Nanobody swaps against a Halorussus DUF7344 protein

A tyrosine on a helix, with a glutamate-bearing loop nearby, marks the site considered here on the DUF7344 domain-containing protein from Halorussus. The binder is a nanobody. Every verdict on binding comes from a predicted interface, so structures and outcomes alike are computed, not measured.

Target sequence: MTDSRLDPILGALAHPRRIAVMRCLTSEYLPIPVPSFATYLALSLFADAEADDFEEFRSEVHDSLYHVHLPILAEAGIVDYDPDLADGVIDEGPEFETAVALLEASE

Starting nanobody: EVKLVESGGGLVQPGGSLRLSCAASGSLSYFLDIGWYRQTPGKQRDLVADIVASDRLNYGDSVKGRFTISRDNTKNTVYLQMNSLKPEDTAVYYCYGKIVRRLEYWGQGTQVTVSS

Co-folded model of the target and the binder:
């Protein structure tokens, strides 16, 4: 029986891209600007991607972070992210450590 | 894929000026830190100037007031304007960039020689 507080966190982590986001975030100091983080994430994924053009792949990664994955992680309280801020940074949310612990337990 | 390419080095007389360029293969916004180090033979690379956390500028003590770092985001290029050059500024100048704490990139270097 999982803690009902965990259900939103587990839902937010139920996507391979969001798992990759979390692993990259745990290896860095936060807060981190979205453009820098998107480049790091794209570099970490590029070897396994079926893409020939890094800049095009990085652009796709950035767009999916901005429109899909960061909003989902933020709604679950895992990251602190405001897409309306000019300096777009990602910081830890109140559930960040819980999310990291859940990922480490499932490894 | 991520590349930094320096240009603009050369021979200049003491008191002269030189402008170095560092072209990045992608947007400068990808970098947390980007700037210049220099190295003389037998010594470690020393910070010359960098742009940190998007807007904070740092300079080495020996170049403050003489060198200016700047960037042009439309050309994805960082510049080092070097004025009042001295023989002790003779070195190989390296562009470096840090995308995240763990990922550092270095150019191949450009020689600057200040000699009469």
């Amino acid at each position: 029986m999982t803690d009902s507080r965990l259900d939103p966190i587990l839902g937010a982590l139920a996507h391979p891209r969001r798992i990759a986001v979390m692993r990259c975030l745990t290896s860095e100091y936060l807060p981190i600007p979205v453009p820098s983080f998107a480049t790091y994430l794209a570099l970490s994924l590029f070897a396994d991607a079926e893409a020939d053009d890094f800049e095009e792949f990085r652009s796709e990664v950035h767009d999916s972070l901005y429109h899909v994955h960061l909003p989902i992680l933020a709604e679950a309280g895992i990251v602190d992210y405001d897409p309306d801020l000019a300096d777009g940074v990602i910081d830890e949310g109140p559930e960040f450590e819980t999310a990291v612990a859940l990922l480490e337990a499932s490894e | 894929e991520v590349k930094l390419v320096e240009s603009g080095g050369g021979l200049v007389q003491p008191g002269g000026s030189l402008r170095l360029s560092c072209a990045a293969s992608g947007s400068l916004s990808y970098f947390l830190d980007i700037g210049w180090y220099r190295q003389t033979p037998g010594k470690q690379r020393d910070l010359v100037a960098d742009i940190v956390a998007s807007d904070r500028l740092n300079y080495g003590d020996s170049v403050k007031g003489r060198f200016t770092i700047s960037r042009d985001n439309t050309k994805n290029t960082v510049y080092l304007q070097m004025n009042s050059l001295k023989p002790e500024d003779t070195a190989v100048y390296y562009c470096y960039g840090k995308i995240v704490r763990r990922l550092e990139y270095w150019g191949q270097g450009t020689q600057v020689t200040v000699s009469s």

Numbering runs sequentially along each chain and follows no antibody scheme. Each round changes the template, the best design so far, and is judged against it.

Round 1 makes the swap Arg102Thr in CDR3. The starting nanobody has no reliable placement on the target, so the arginine has no contacts to describe. By the model, the variant is more likely to bind, and it becomes the template. Thr102 rests against target Glu28 and forms both backbone and side-chain hydrogen bonds with it. A short hydroxyl side chain probably fits beside this loop better than a long arginine, despite the arginine's complementary charge.

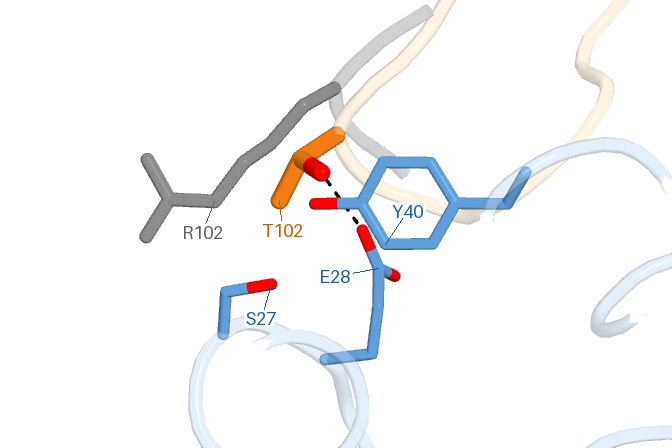
Arg102Thr, with the old side chain in gray, the new one in orange, and target Ser27, Glu28 and Tyr40 in blue. Only one of the repeated predictions is pictured each time, with dashes for its possible hydrogen bonds; the text counts only contacts that most of the models share.

Round 2 tries Tyr30Trp in CDR1. The tyrosine lies against target Thr39, Glu55 and Arg58, with a hydrogen bond to Glu55 and a backbone one to Ser36. The model finds binding more likely, and the swap is kept. Trp30 loses both bonds but retains the packing and adds target Phe54, suggesting that a broad ring is worth more here than those polar links.

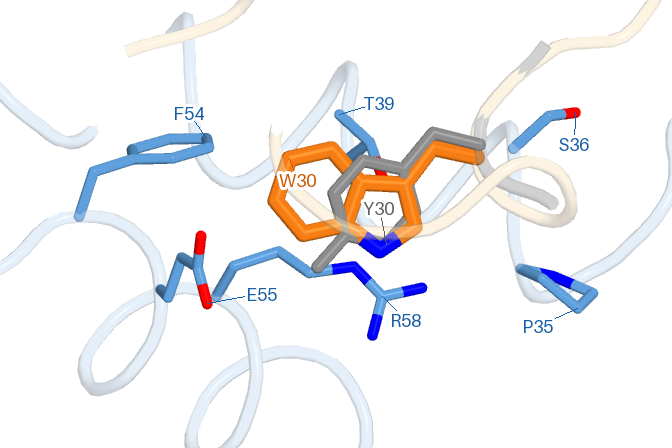
Tyr30Trp among target Thr39, Phe54, Glu55 and Arg58.

Round 3 brings Ile99Lys to CDR3, where the isoleucine sits on target Thr39 and Tyr40. Binding becomes far less likely in the model, so Ile99 stays. The variant cannot be placed with confidence. The likely trouble is a charge pushed onto a surface that suits a hydrophobic side chain.

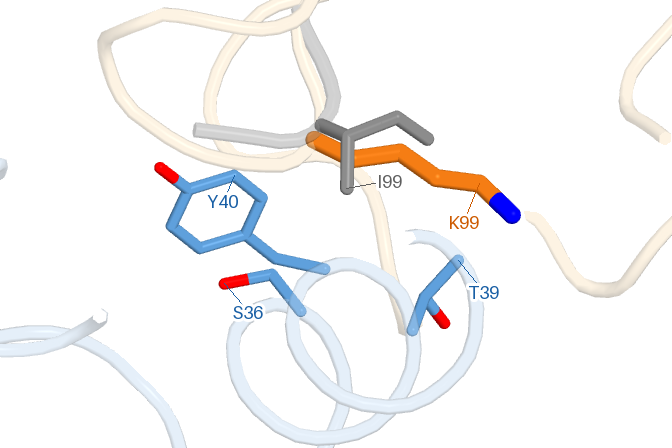
Ile99Lys laid onto the template's pose, beside target Ser36, Thr39 and Tyr40.

Round 4 tests Trp30Asn, replacing the ring that covers target Thr39, Phe54, Glu55 and Arg58. This design is predicted to be less likely to bind and is set aside. Asn30 touches and hydrogen-bonds to Thr39 and Arg58 but no longer reaches Phe54 or Glu55. As in round 2, coverage seems to matter more than hydrogen bonding.

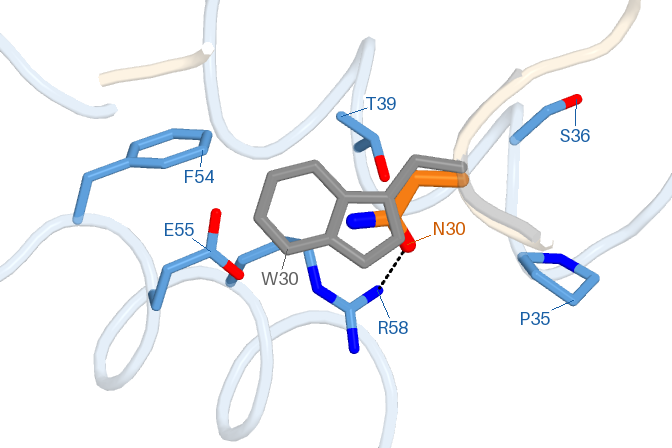
Trp30Asn with target Thr39, Phe54, Glu55 and Arg58.

Round 5 makes Ser29Asp in CDR1, where the serine only grazes target Pro35 and Ser36. The model rates the result more likely to bind, and Asp29 joins the template. It settles against Pro35. That firmer contact may help, as may the carboxylate's effect on the loop or the local charge.

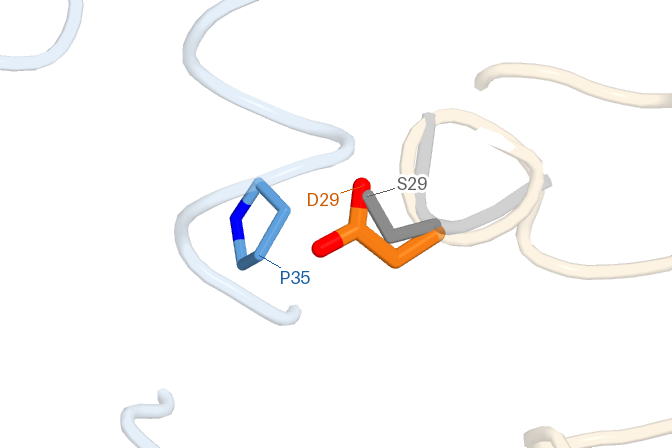
Ser29Asp beside target Pro35.

Round 6 combines Asp33Leu in CDR1 with Ser54Asp in CDR2. Neither original residue has a lasting contact with the target. The predicted chance of binding is about the same, and the template stands. The new residues make no steady contact either. Elsewhere, binder Trp30 and Ile99 gain backbone hydrogen bonds to target Ser36 and binder Val100 comes against it, while Ile99 leaves target Tyr40. These shifts may cancel out.

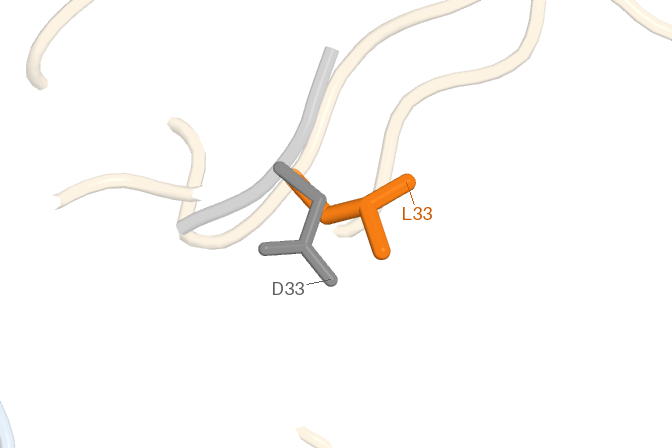
Asp33Leu, with no target residue near enough to draw.

Round 7 tries Ala53Ser at a CDR2 position that also lacks a steady target partner. By the model, the variant is about as likely to bind, and it is not adopted. The added hydroxyl finds no partner on the target, which probably explains the indifference.

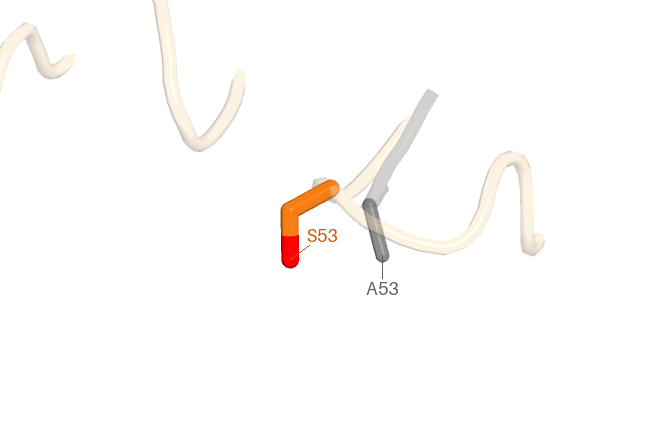
Ala53Ser, with no target residue within drawing range.

Round 8 introduces Asp29Ile where the aspartate leans on target Pro35. The model makes binding less likely, and Asp29 remains. Isoleucine touches the same proline, so the contacts do not explain the difference. The aspartate's polarity or charge may be what counts.

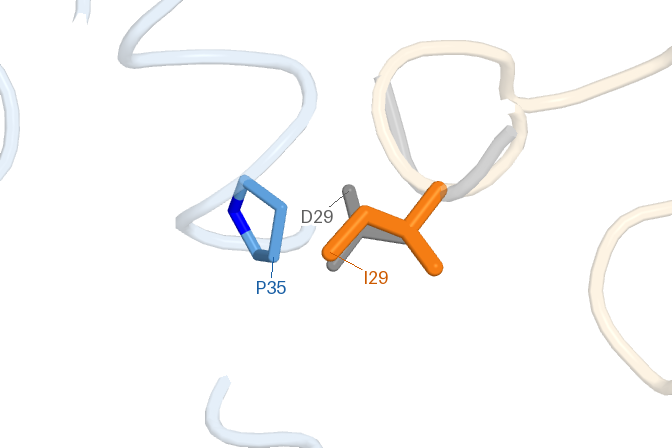
Asp29Ile next to target Pro35.

Round 9 takes Asp33Leu alone, replacing an aspartate with no steady hold on the target. The modelled likelihood of binding hardly moves, and the template is unchanged. Leu33 also stays out of contact, yet the gains at target Ser36 and the loss at Tyr40 from round 6 recur. This swap is thus enough to cause them, perhaps by nudging the neighboring loops.

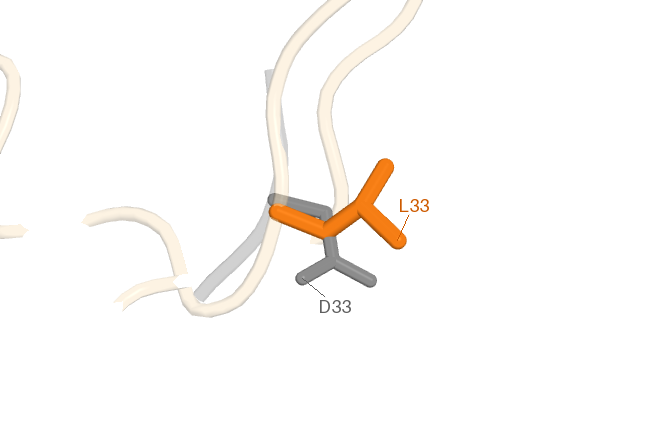
Asp33Leu, with no target residue close enough to show.

Round 10 makes Asp55Gly in CDR2, at another residue without a consistent target contact. Binding is about as likely as before in the model, and Asp55 is retained. Glycine makes no contact either, so this part of CDR2 appears to contribute little.

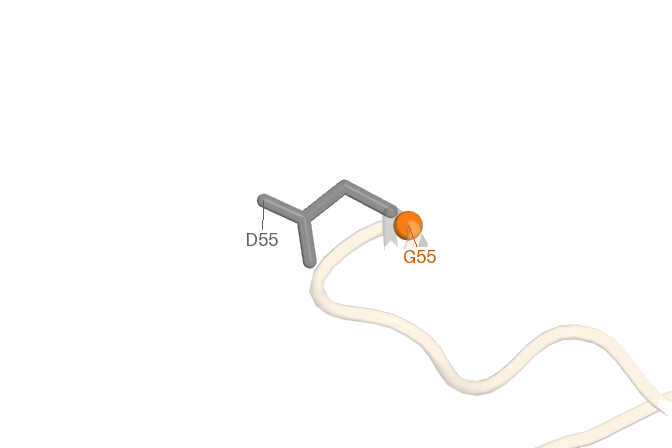
Asp55Gly, with no target residue near enough to appear.

Round 11 pairs Asp29Trp with Arg101Met. Asp29 touches target Pro35, while Arg101 in CDR3 lies on target Tyr29 and makes a backbone hydrogen bond to Glu28. The pair is less likely to bind, by the model, and is dropped. Met101 preserves the arginine's contacts, Trp29 only brushes Pro35 and Ser36, and binder Trp30 gains a backbone hydrogen bond to Ser36. Losing Asp29 is a plausible cause given round 8, but neither swap is isolated.

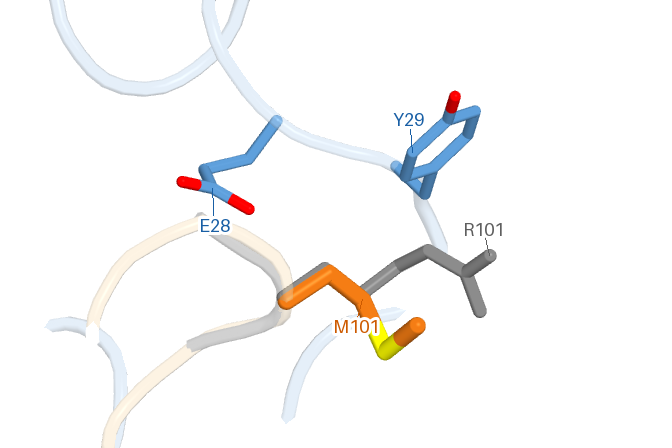
Arg101Met beside target Glu28 and Tyr29.

Round 12 tests Leu32Tyr in CDR1, where the leucine meets target Pro33 and Ser36. The model judges binding far less likely, and the leucine stays. Tyr32 keeps Pro33 but loses Ser36. That alone hardly explains so large a drop, and the ring may simply be too bulky for this spot.

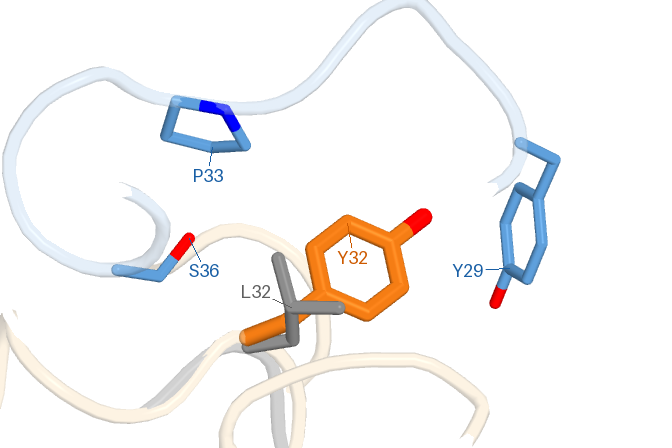
Leu32Tyr with target Tyr29, Pro33 and Ser36.

Round 13 makes Gly26Thr in CDR1, at a glycine in faint contact with target Glu55. The variant is far less likely to bind in the prediction and is discarded. No dependable placement emerges. Glycine allows backbone angles that threonine resists, so the swap may distort CDR1.

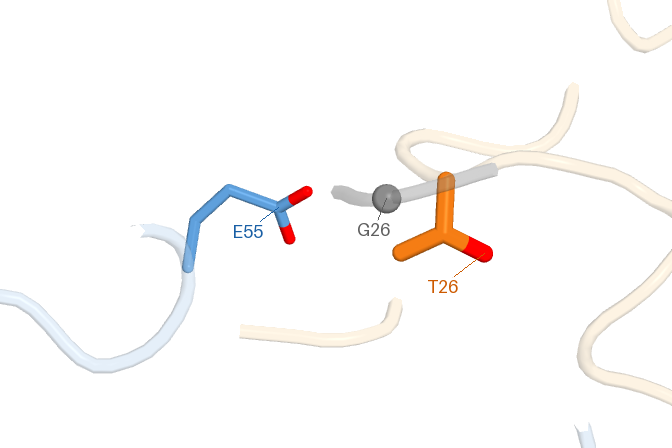
Gly26Thr near target Glu55.

Round 14 tries Thr102Ile, replacing the residue that holds target Glu28 through packing and hydrogen bonds. Modelled binding becomes less likely, so Thr102 stays. Ile102 keeps the backbone bond and touches target Tyr40, but loses the side-chain bond and the packing with Glu28. The missing hydroxyl is the probable cost.

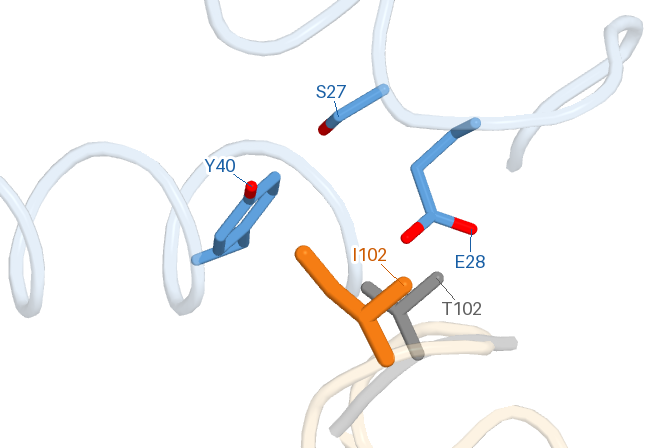
Thr102Ile with target Ser27, Glu28 and Tyr40.

Round 15 combines Val52Thr in CDR2 with Thr102Ser. Val52 has no steady target contact, whereas Thr102 grips target Glu28. The model sees about the same chance of binding, and neither swap is carried forward. Thr52 finds no partner, and Ser102 retains only the side-chain hydrogen bond to Glu28. This fits the idea that the hydroxyl matters most, though the serine is not tested alone.

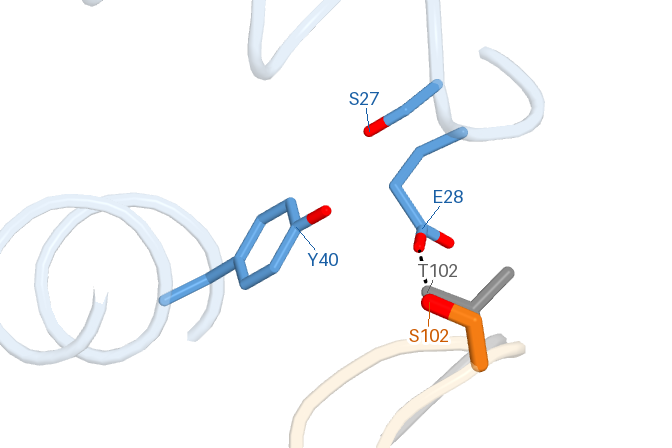
Thr102Ser with target Ser27, Glu28 and Tyr40.

Round 16 places Val100Asn in CDR3, where the valine nestles among target Glu28, Ile32 and Tyr40. By the model, binding is far less likely, and the valine remains. Asn100 still touches Glu28 and Tyr40 and hydrogen-bonds to Glu28, but loses target Ile32. Binder Thr102 loses its whole hold on Glu28, while Trp30 gains a backbone hydrogen bond to target Thr39. The amide seems both to weaken a hydrophobic contact and to compete for the glutamate.

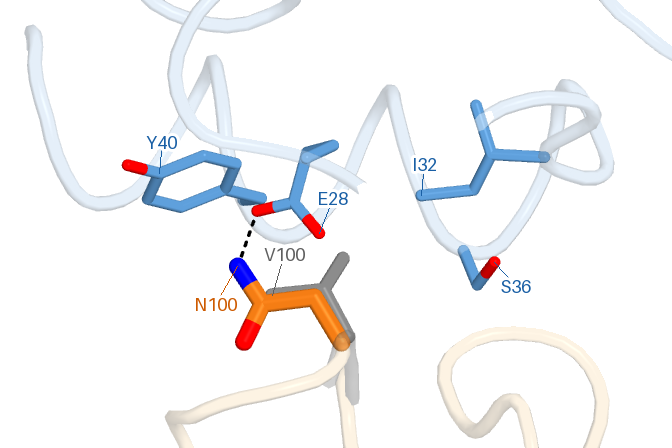
Val100Asn among target Glu28, Ile32, Ser36 and Tyr40.

Round 17 joins Leu32Ile with Arg101Pro. The leucine contacts target Pro33 and Ser36, and the arginine lies on target Tyr29 with a backbone hydrogen bond to Glu28. The pair is more likely to bind, according to the model, and both swaps enter the template. Binder Ile32 keeps only Pro33, and Pro101 only Tyr29, so the contacts do not account for the gain. Proline may stiffen CDR3 in a useful shape, but neither swap can be credited alone.

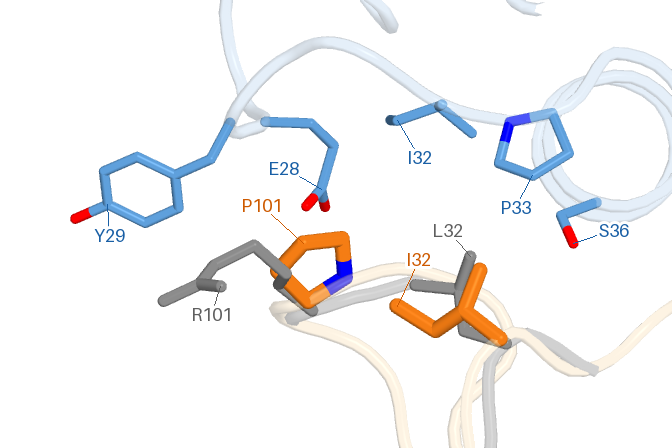
Arg101Pro and Leu32Ile with target Glu28, Tyr29, Ile32, Pro33 and Ser36.

Round 18 tests Ile99Val, shortening the side chain that rests on target Thr39 and Tyr40. The model finds binding about equally likely, and the template keeps isoleucine. Val99 holds both contacts and adds a backbone hydrogen bond to target Ser36. Unlike lysine, a smaller branched hydrophobe apparently does the same job.

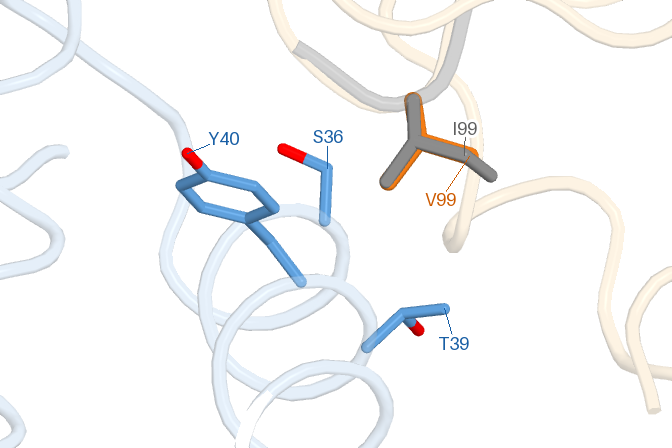
Ile99Val beside target Ser36, Thr39 and Tyr40.

Round 19 applies Val100Asn to the current template, whose valine still touches target Glu28, Ile32 and Tyr40. The variant is far less likely to bind by the model and is not kept. Asn100 touches and hydrogen-bonds to Glu28 but loses both target Ile32 and Tyr40, and binder Thr102 again parts from Glu28. The repeat suggests that this position needs a nonpolar side chain in either background.

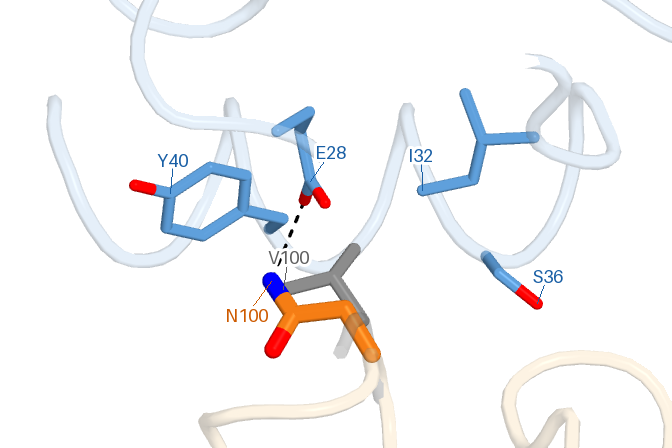
Val100Asn with target Glu28, Ile32, Ser36 and Tyr40.

The best design overall is the template from round 17, carrying Ser29Asp, Tyr30Trp, Leu32Ile, Arg101Pro and Arg102Thr. The model rates it far more likely to bind than the starting nanobody and is confident of its interface.

Final nanobody: EVKLVESGGGLVQPGGSLRLSCAASGSLDWFIDIGWYRQTPGKQRDLVADIVASDRLNYGDSVKGRFTISRDNTKNTVYLQMNSLKPEDTAVYYCYGKIVPTLEYWGQGTQVTVSS

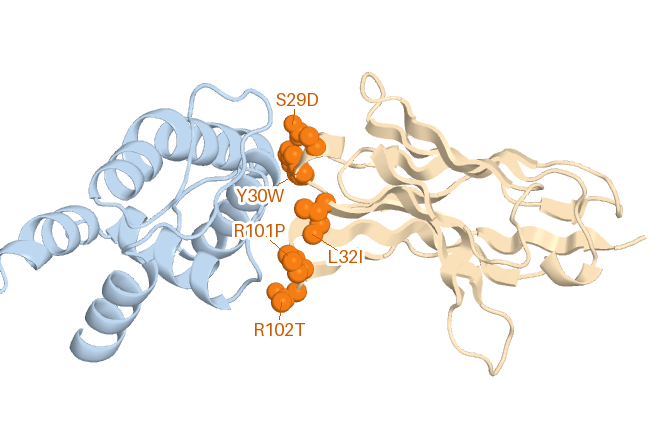
The final complex, with the target in pale blue, the binder in pale orange and the side chains that differ from the start as orange spheres.

For this target, the predictions favor an interface carried by CDR1 and CDR3. In CDR1 they prefer a large aromatic at position 30, covering target Thr39, Phe54 and Arg58, and an aspartate at 29 against target Pro35. In the final design, both also make backbone hydrogen bonds to target Ser36. An aliphatic residue at binder position 32 suits target Pro33.

In CDR3 they favor branched hydrophobes at 99, on target Thr39 and Tyr40, and at 100, among target Glu28, Ile32 and Tyr40, with a small hydroxyl residue at 102 to bond with Glu28. Pro101, on target Tyr29, is supported only together with Leu32Ile. Binder Leu103 on target Tyr40, and binder Val2 and Tyr105 on target Leu43, complete the interface but are untested.

The swaps tried at binder position 33 and in CDR2 make little predicted difference. The model disfavors a small polar residue at 30, a hydrophobe at 29 and loss of the hydroxyl at 102. It most strongly disfavors lysine at 99, asparagine at 100, tyrosine at 32 and threonine in place of Gly26.